# A nanobody against a bacterial Arm DNA-binding domain-containing protein

The target is a bacterial Arm DNA-binding domain-containing protein, possibly just one domain of it: MRSTFKVLFYLKRNKKKTQSAVPVMGRITVNGTISQFSAKLTGPERLWEVRGGRAKGRSLEADRINRHLDDIRSQLDRHYRDIRDRES

The starting binder is a nanobody, numbered sequentially like the target: EVQLVESGGGLVQAGGSLRLSCAASGFTVSSYIMYWYRQAPGKEREWVAAINTDGNTNYADSVKGRFTISRDNSKNTVYLQMNSLKPEDTAVYYCNVLILNSRGILKDYWGQGTQVTVSS

The predicted pose of the binder on its target:
Amino acid sequence: MRSTFKVLFYLKRNKKKTQSAVPVMGRITVNGTISQFSAKLTGPERLWEVRGGRAKGRSLEADRINRHLDDIRSQLDRHYRDIRDRES
Amino acid sequence: EVQLVESGGGLVQAGGSLRLSCAASGFTVSSYIMYWYRQAPGKEREWVAAINTDGNTNYADSVKGRFTISRDNSKNTVYLQMNSLKPEDTAVYYCNVLILNSRGILKDYWGQGTQVTVSS
């Protein structure tokens, strides 16, 4: 059976212009099911790389953001693999 | 069923300390990133601290050096040690977990919260 697992992150843009603290959201796809969730952090819009779904640059702020996103991705990947293996 | 129950809140004077507990059931806390959030009246809920599955911790700038997140896997419980408390730490504190279920649906779970009030 084909298994699909994808996670991406994006900014929750609002009506206002540029913000220094924009919520980061995630979207997960598991075997055709799509869910959205809060990554539970904020970041400045100017640091965001849309194509990669991560903070750009080498600043401490960008590193902190990207480490947090990577931790979430790693956790979800681990749990997806566990679910897949249990359903074999 | 996933359940989070916070406790340990109360009234404390500025400069004091308080330890919050989050008792979890329905999942193993060491397998998930566990979070503490807080919400002051009239304000948005804000992130405070996180503990990763490998034990690494992260903190909001406003609490660094004063708050410590930890866990006791034998009790399936997460803690927030709060030292050097300030009036601006007054809030309802929530623990939180994000869980992917077997149907591939990702859900946010929150406890009911515990009130922390810091008097001047």
């Amino acid at each position: 059976m084909r298994s699909t697992f994808k996670v991406l992150f994006y900014l929750k843009r609002n009506k206002k212009k540029t913000q220094s603290a924009v919520p980061v959201m995630g979207r997960i796809t598991v075997n055709g099911t799509i869910s959205q969730f809060s990554a539970k952090l904020t970041g400045p819009e100017r640091l965001w790389e849309v194509r990669g779904g991560r903070a750009k640059g080498r600043s401490l702020e960008a590193d902190r953001i990207n480490r947090h996103l990577d931790d979430i991705r790693s956790q979800l990947d681990r749990h997806y693999r566990d679910i897949r293996d249990r359903e074999s | 069923e996933v359940q989070l129950v916070e406790s340990g809140g109360g009234l404390v004077q500025a400069g004091g300390s308080l330890r919050l507990s989050c008792a979890a059931s329905g999942f193993t806390v060491s397998s998930y990133i566990m979070y503490w959030y807080r919400q002051a009246p009239g304000k948005e809920r804000e992130w405070v601290a996180a503990i990763n599955t490998d034990g690494n911790t992260n903190y909001a700038d406003s609490v660094k050096g004063r708050f410590t997140i930890s866990r006791d896997n034998s009790k399936n419980t997460v803690y927030l040690q709060m030292n050097s408390l300030k009036p601006e730490d007054t809030a309802v504190y929530y623990c939180n977990v994000l869980i992917l279920n077997s149907r591939g649906i990702l859900k946010d779970y929150w406890g009911q919260g515990t009130q922390v009030t810091v008097s001047s």

All structures and binding outcomes described here are computed, not measured.

## CDR1 and CDR2 beside the target's helical face

The first mutant carries N56R in the binder's CDR2, where the asparagine has no steady contact with the target. Predicted binding is stronger. The arginine forms a salt bridge with target D71 and lies against target R67. The attraction to D71 probably outweighs the cost of bringing positive charges together. This mutant becomes the best design so far.

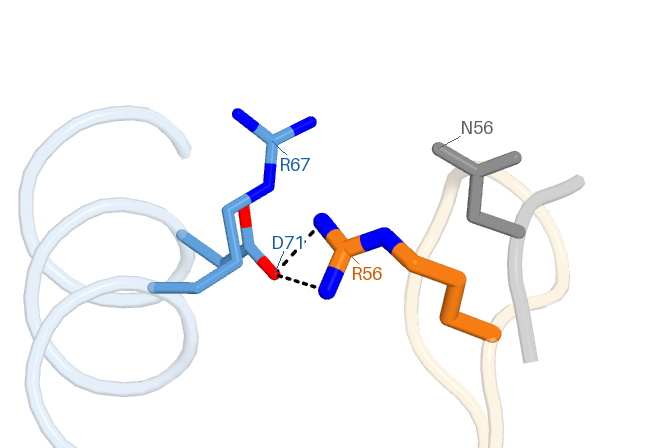
N56R beside target R67 and D71, with the old side chain in gray, the new one in orange and target residues in blue. Here and below, any dashes link polar atoms that lie close in one sampled model; only those that persist from model to model count as bonds in the text.

Y35E replaces a CDR1 tyrosine that rests against target K40. Predicted binding is essentially unchanged, and the tyrosine stays. The glutamate only grazes target K40 and H68, so placing an acid near a lysine does not by itself produce a salt bridge.

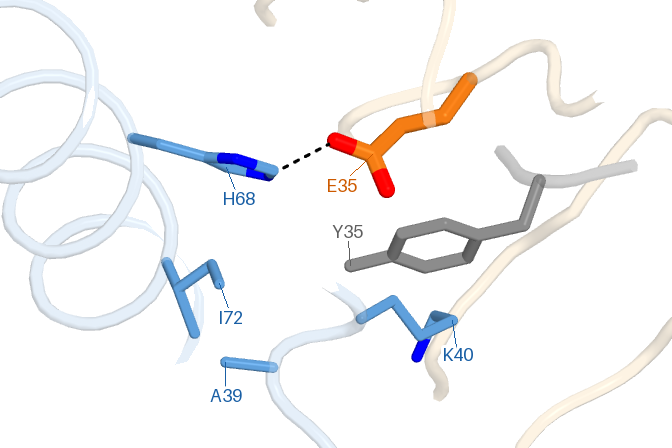
Y35E with target A39, K40, H68 and I72.

## CDR3, its neighbors and the target's nonpolar patch

R56Q+S102N+L106H alters the arginine paired with target D71, a CDR3 serine that brushes target I83 and E87, and a CDR3 leucine nestled against target I28, F37 and L76. The combination is expected to reduce affinity greatly. No reliable complex emerges. Losing the salt bridge or placing polar histidine on a nonpolar patch could each be responsible.

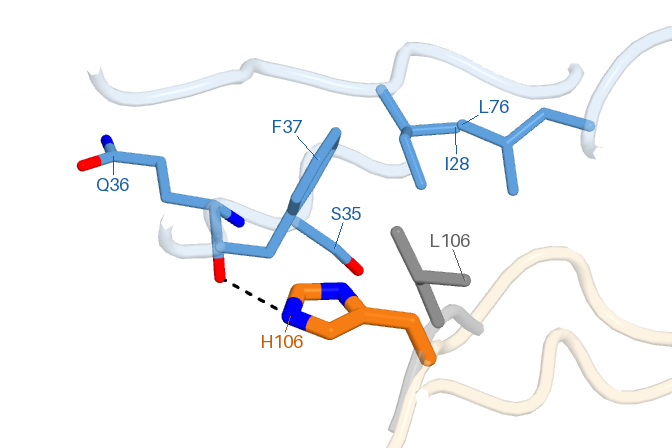
L106H with target I28, S35, Q36, F37 and L76.

In N52D+N101G+L106Y, the same leucine changes along with CDR2's N52, which hydrogen bonds to target D71, and CDR3's N101, which skims target I83. Predicted binding is far weaker than for the best design so far, and the binder's placement is uncertain. Repulsion from D71 and crowding by the tyrosine are both plausible, but this mutant cannot separate them.

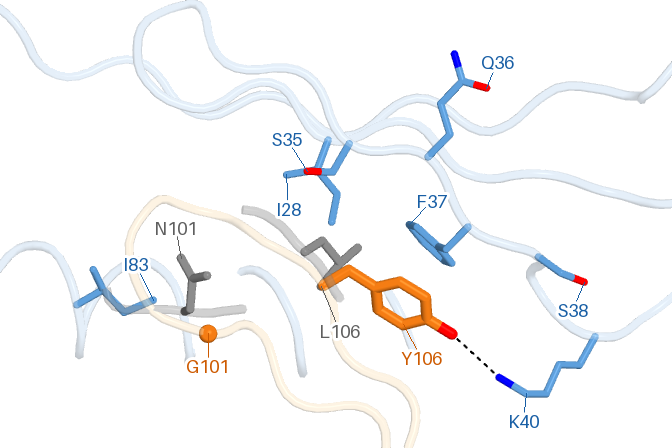
L106Y and N101G with target residues including I28, F37 and I83.

Y35F removes just the hydroxyl from the CDR1 tyrosine lying against target K40. This is expected to reduce affinity, and the model settles on no dependable arrangement. Since glutamate is tolerated here, a polar group may matter more than the ring, although the tyrosine's contacts in this design do not show why.

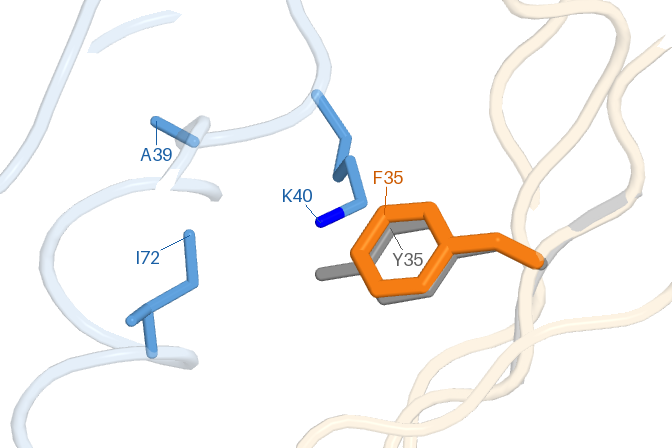
Y35F, laid onto the earlier design's pose, with target A39, K40 and I72.

R56S+L98D+L100I changes the binder's partner for target D71 and two CDR3 leucines: L98 on target F37, and L100 on target H79, Y80 and I83. Predicted binding is much weaker, with no trustworthy structure to inspect. An aspartate against an aromatic face would probably be costly, but the lost arginine and the reshaped side chain at 100 may contribute too.

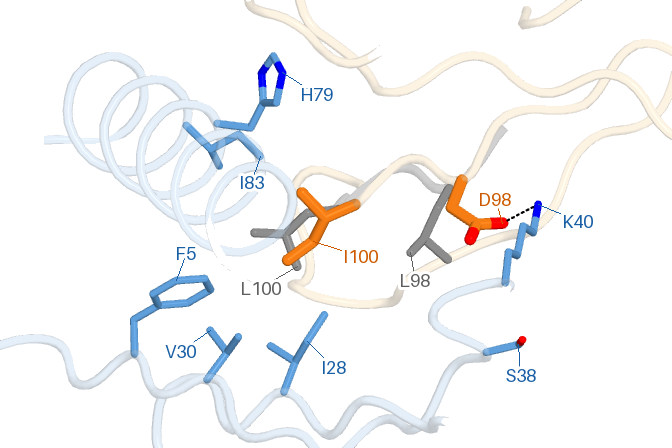
L100I and L98D with target residues including I28, K40, H79 and I83.

L106V shortens the CDR3 leucine that touches target I28, F37 and L76. The substitution is expected to enhance affinity. Valine gives up L76 but keeps I28 and F37, and its backbone hydrogen bonds to target S35. Elsewhere, binder N96 gains a hydrogen bond to target K40, and the backbone of binder L98 gains one to target Q75. A compact nonpolar side chain may let the loop seat more closely. The best design so far is now N56R+L106V.

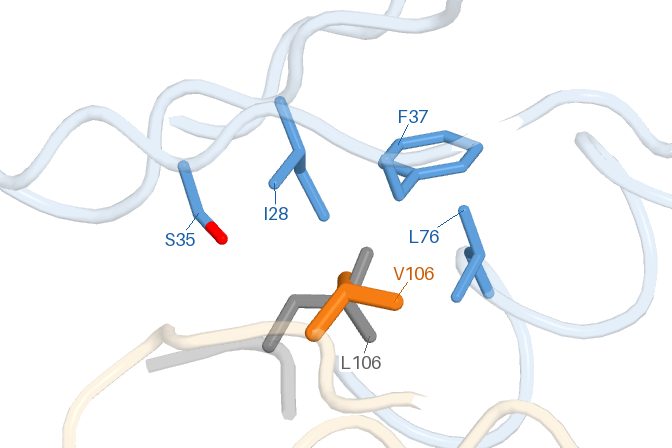
L106V with target I28, S35, F37 and L76.

L100N puts an amide in place of the CDR3 leucine that now sits against target I28, Y80 and I83. Predicted binding is far weaker, and the complex can no longer be modelled with confidence. Asparagine is close to leucine in size, so the likely problem is burying a polar group among largely nonpolar side chains.

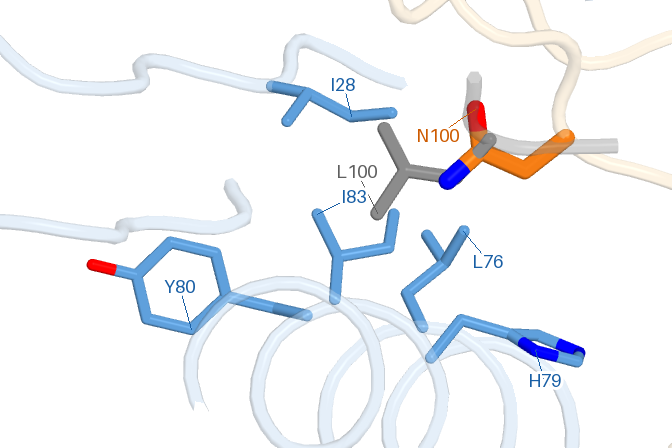
L100N with target I28, L76, H79, Y80 and I83.

## The charged rim around target R64, D71 and K40

S31E+D54G+N58D changes a CDR1 serine whose backbone hydrogen bonds to target R78 and H79, plus two CDR2 residues with no steady target contact. Predicted binding is stronger. E31 keeps the backbone bonds, G54 remains out of contact, and D58 settles against target R64 in a salt bridge. Binder W47 and the backbone of binder Y59 also engage R64, while binder Y35 gains a hydrogen bond to target H68. The new charge pair is an attractive explanation, though the substitutions are not tested separately. All three join the best design so far.

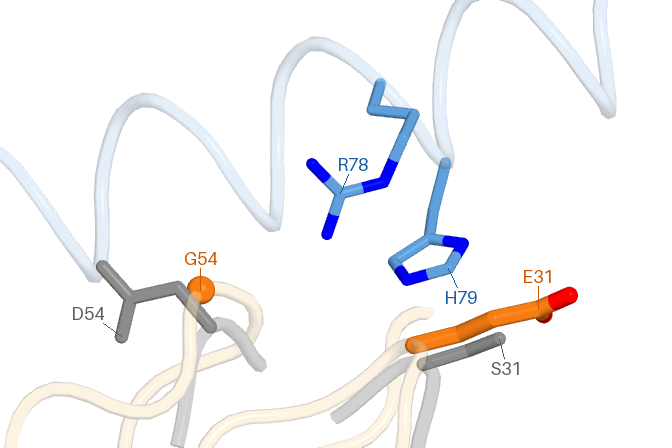
S31E and D54G with target R78 and H79.

D108G removes the CDR3 side chain that forms a salt bridge with target K40. A large reduction in affinity is expected. Glycine makes no lasting contact, and binder W47 and Y59 lose their hold on target R64. Binder I105 and V106 pick up contacts with target S35 and L76, respectively, but these apparently cannot replace an anchoring charge pair.

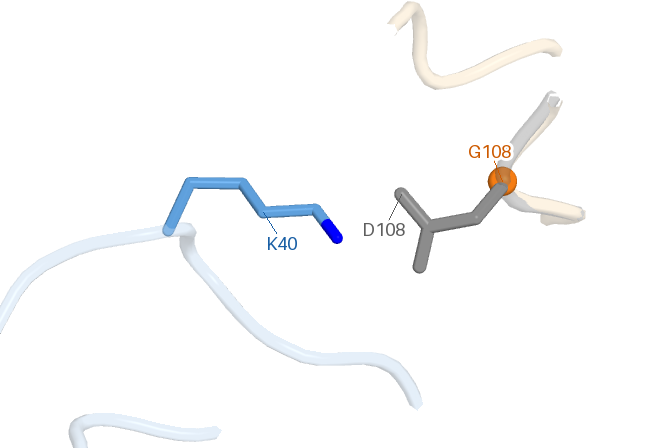
D108G with target K40.

With D58Y, an aromatic ring replaces the CDR2 aspartate paired with target R64. Predicted binding is weaker. The tyrosine hydrogen bonds to target D71 instead, while binder R56 loses its salt bridge to that residue and binder W47 and Y59 let go of R64. The new bond seems a poor exchange for the interactions it displaces.

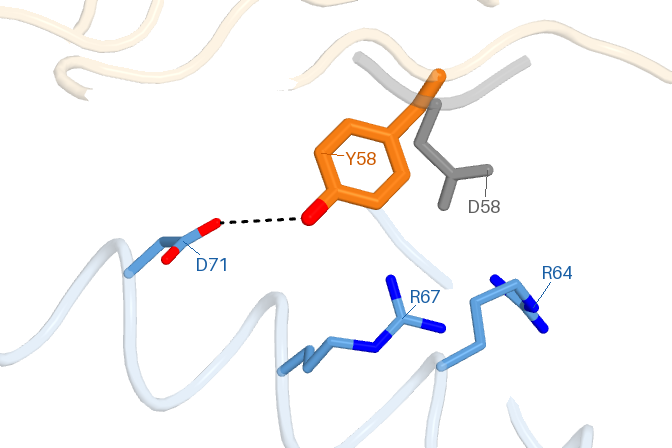
D58Y with target R64, R67 and D71.

Y35R+N52L+R56M replaces the binder tyrosine touching target K40 and H68, along with the asparagine and arginine that both engage target D71. Together these are expected to reduce affinity. R35 lies against target K40 and bonds to the backbone of target A39, L52 rests on target H68 and D71, and M56 on target R67. Binder T53 now hydrogen bonds to D71, but the salt bridge is gone, as are the links from binder W47 and Y59 to target R64 and from binder E31 to target H79. Poorer charge matching may be the cause, though no single substitution can be blamed.

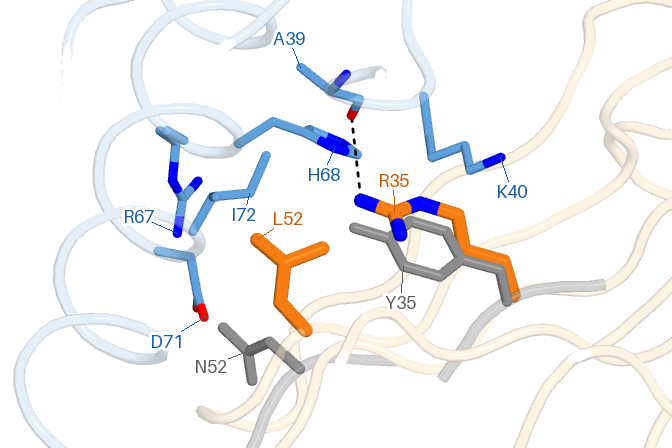
Y35R and N52L with target residues including A39, K40, H68 and D71.

## The CDR3 loop and its polar surroundings

N101K changes a CDR3 residue that only skims target I83. Predicted binding stays about the same, so the asparagine is retained. The lysine is just as loosely engaged, which suggests that this position lies at the margin of the interface.

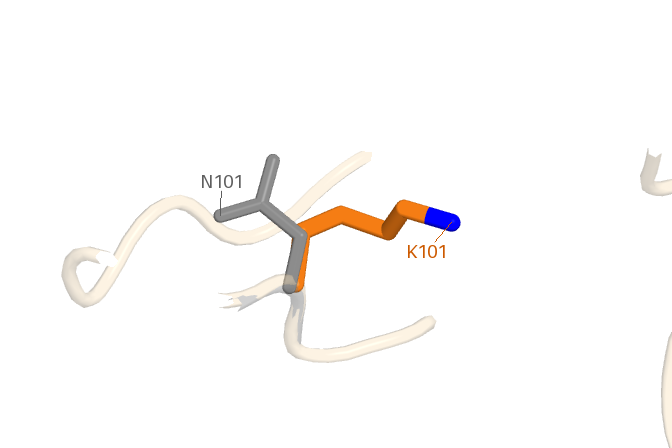
N101K, with no target residue near enough to be drawn.

I33L+L98F+V106S alters CDR1's I33, which contacts target D71 and I72, and CDR3's L98 and V106, which flank target F37 and touch target K40 and I28, respectively. Predicted binding is much weaker. L33 preserves the old contacts, and F98 reaches target L76 but leaves K40, as does binder N96. S106 hydrogen bonds to target S35 but no longer covers I28 or F37. That lost nonpolar contact is a likely cost, possibly compounded by the larger residue at 98.

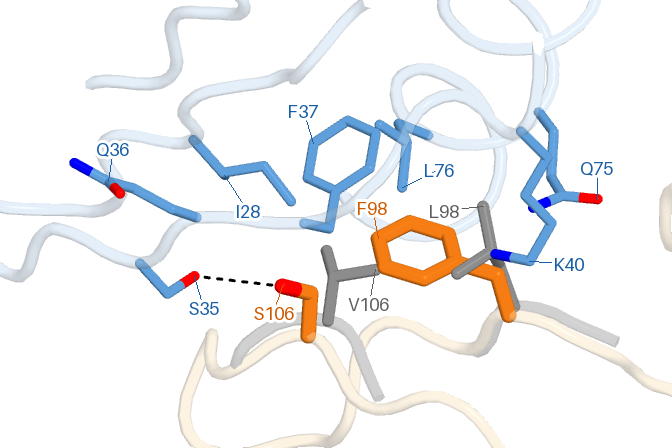
L98F and V106S with target residues including I28, S35, F37 and L76.

N52D, now on its own, gives a negative charge to the CDR2 residue that touches and hydrogen bonds to target D71. It is expected to reduce affinity. The hydrogen bond disappears and the two aspartates sit close together. Shape hardly changes, so the likely cause is trading a hydrogen bond donor for a repelling charge.

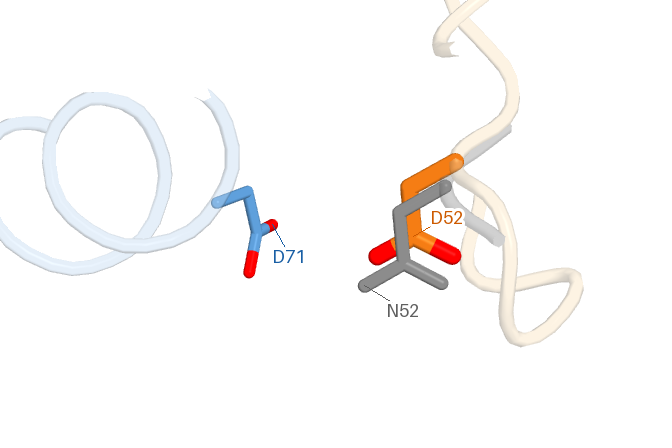
N52D with target D71.

D108N makes the reverse chemical change, neutralizing the CDR3 aspartate paired with target K40. Predicted binding is weaker, though by less than with glycine. The asparagine hydrogen bonds to K40 and the backbone of target S38, and binder Y37 and N96 add contacts with K40. Farther off, binder D58 switches from target R64 to R67, and binder W47 loses R64. Neutral hydrogen bonds appear to stand in only partly for the salt bridge.

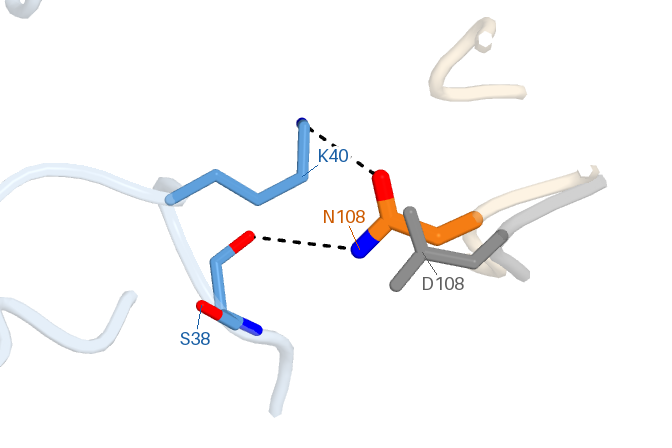
D108N with target S38 and K40.

L98W enlarges the CDR3 leucine that lies against target F37 and K40 and bonds through its backbone to target Q75. The expected result is reduced affinity. Tryptophan touches target K40, I72, Q75 and L76 but leaves F37. Although binder L100 gains target L76, binder V106 loses target I28 and binder N96 loses its bond to K40. The bulky ring probably pushes its neighbors out of position.

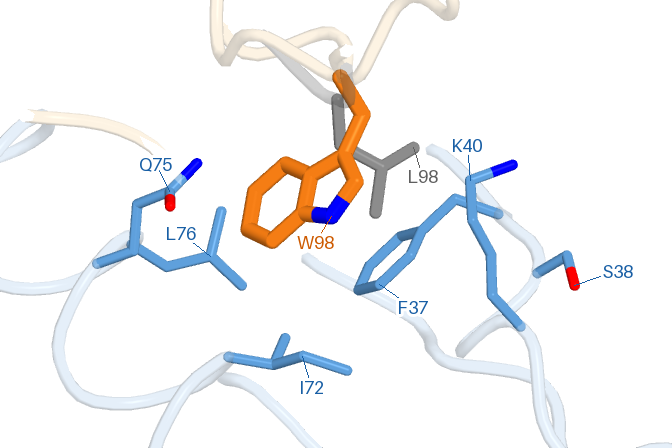
L98W with target F37, K40, I72, Q75 and L76.

T53I+D58Y+L98Y changes that leucine again, together with a CDR2 threonine that brushes target R78 and the aspartate paired with target R64. Predicted binding is far weaker. New contacts do form: I53 with target Q75, Y58 with target R67 and D71, and Y98 with the target backbone from S38 to K40. However, the salt bridges from binder positions 56 and 58 vanish, and binder Y35 and W47 lose target K40 and R64, respectively. D58Y is unfavorable alone and probably explains part of the decline, while the shares of the other substitutions are unknown.

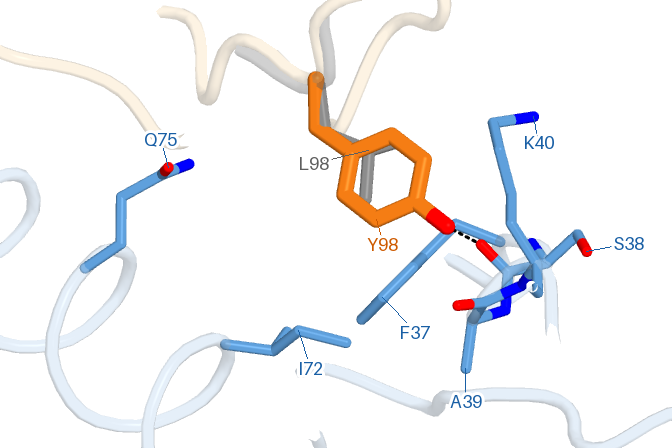
L98Y with target F37, S38, A39, K40, I72 and Q75.

## What this target wants from a binder

The best design overall carries S31E+D54G+N56R+N58D+L106V. Its modelled interface is confident, and its predicted binding is far stronger than that of the starting nanobody.

Its sequence is: EVQLVESGGGLVQAGGSLRLSCAASGFTVSEYIMYWYRQAPGKEREWVAAINTGGRTDYADSVKGRFTISRDNSKNTVYLQMNSLKPEDTAVYYCNVLILNSRGIVKDYWGQGTQVTVSS

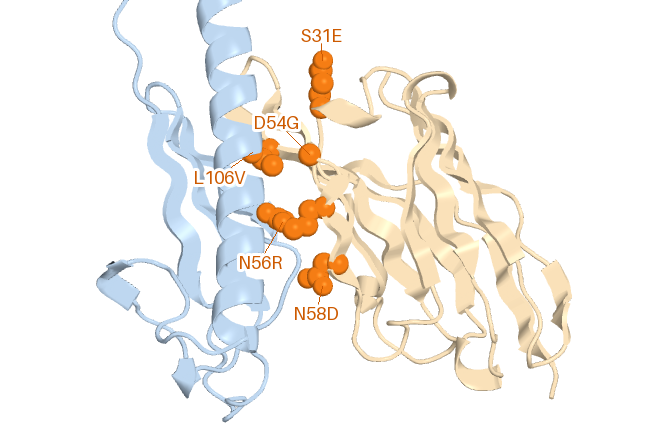
The whole final complex, with the target in pale blue, the binder in pale orange and side chains that differ from the start as orange spheres.

The predictions favor moderately sized nonpolar side chains on the patch formed by target I28 and F37 in the strands and Y80 and I83 on the helical face. Leucine suits binder positions 98 and 100, and valine suits 106. Alongside them, binder E31, Y32 and I33 lie along the target helix from D71 to H79, relying partly on backbone hydrogen bonds.

Around this core, the predictions favor matched charges. Target D71 is best served by arginine at binder position 56 and a neutral hydrogen bond donor at 52. Target K40 calls for aspartate at 108, and target R64 for aspartate at 58. Tyrosine at binder position 35 bridges target K40 and H68, while position 101 appears tolerant.

The changes to avoid, according to the models, are a polar residue at binder position 100, tryptophan at 98, phenylalanine at 35, an acid at 52, and removal of the charge at 58 or 108. Polar or aromatic residues at 106 also look doubtful, though they appear only in combinations. A new contact is unlikely to help when it displaces a salt bridge or a well-fitted nonpolar side chain.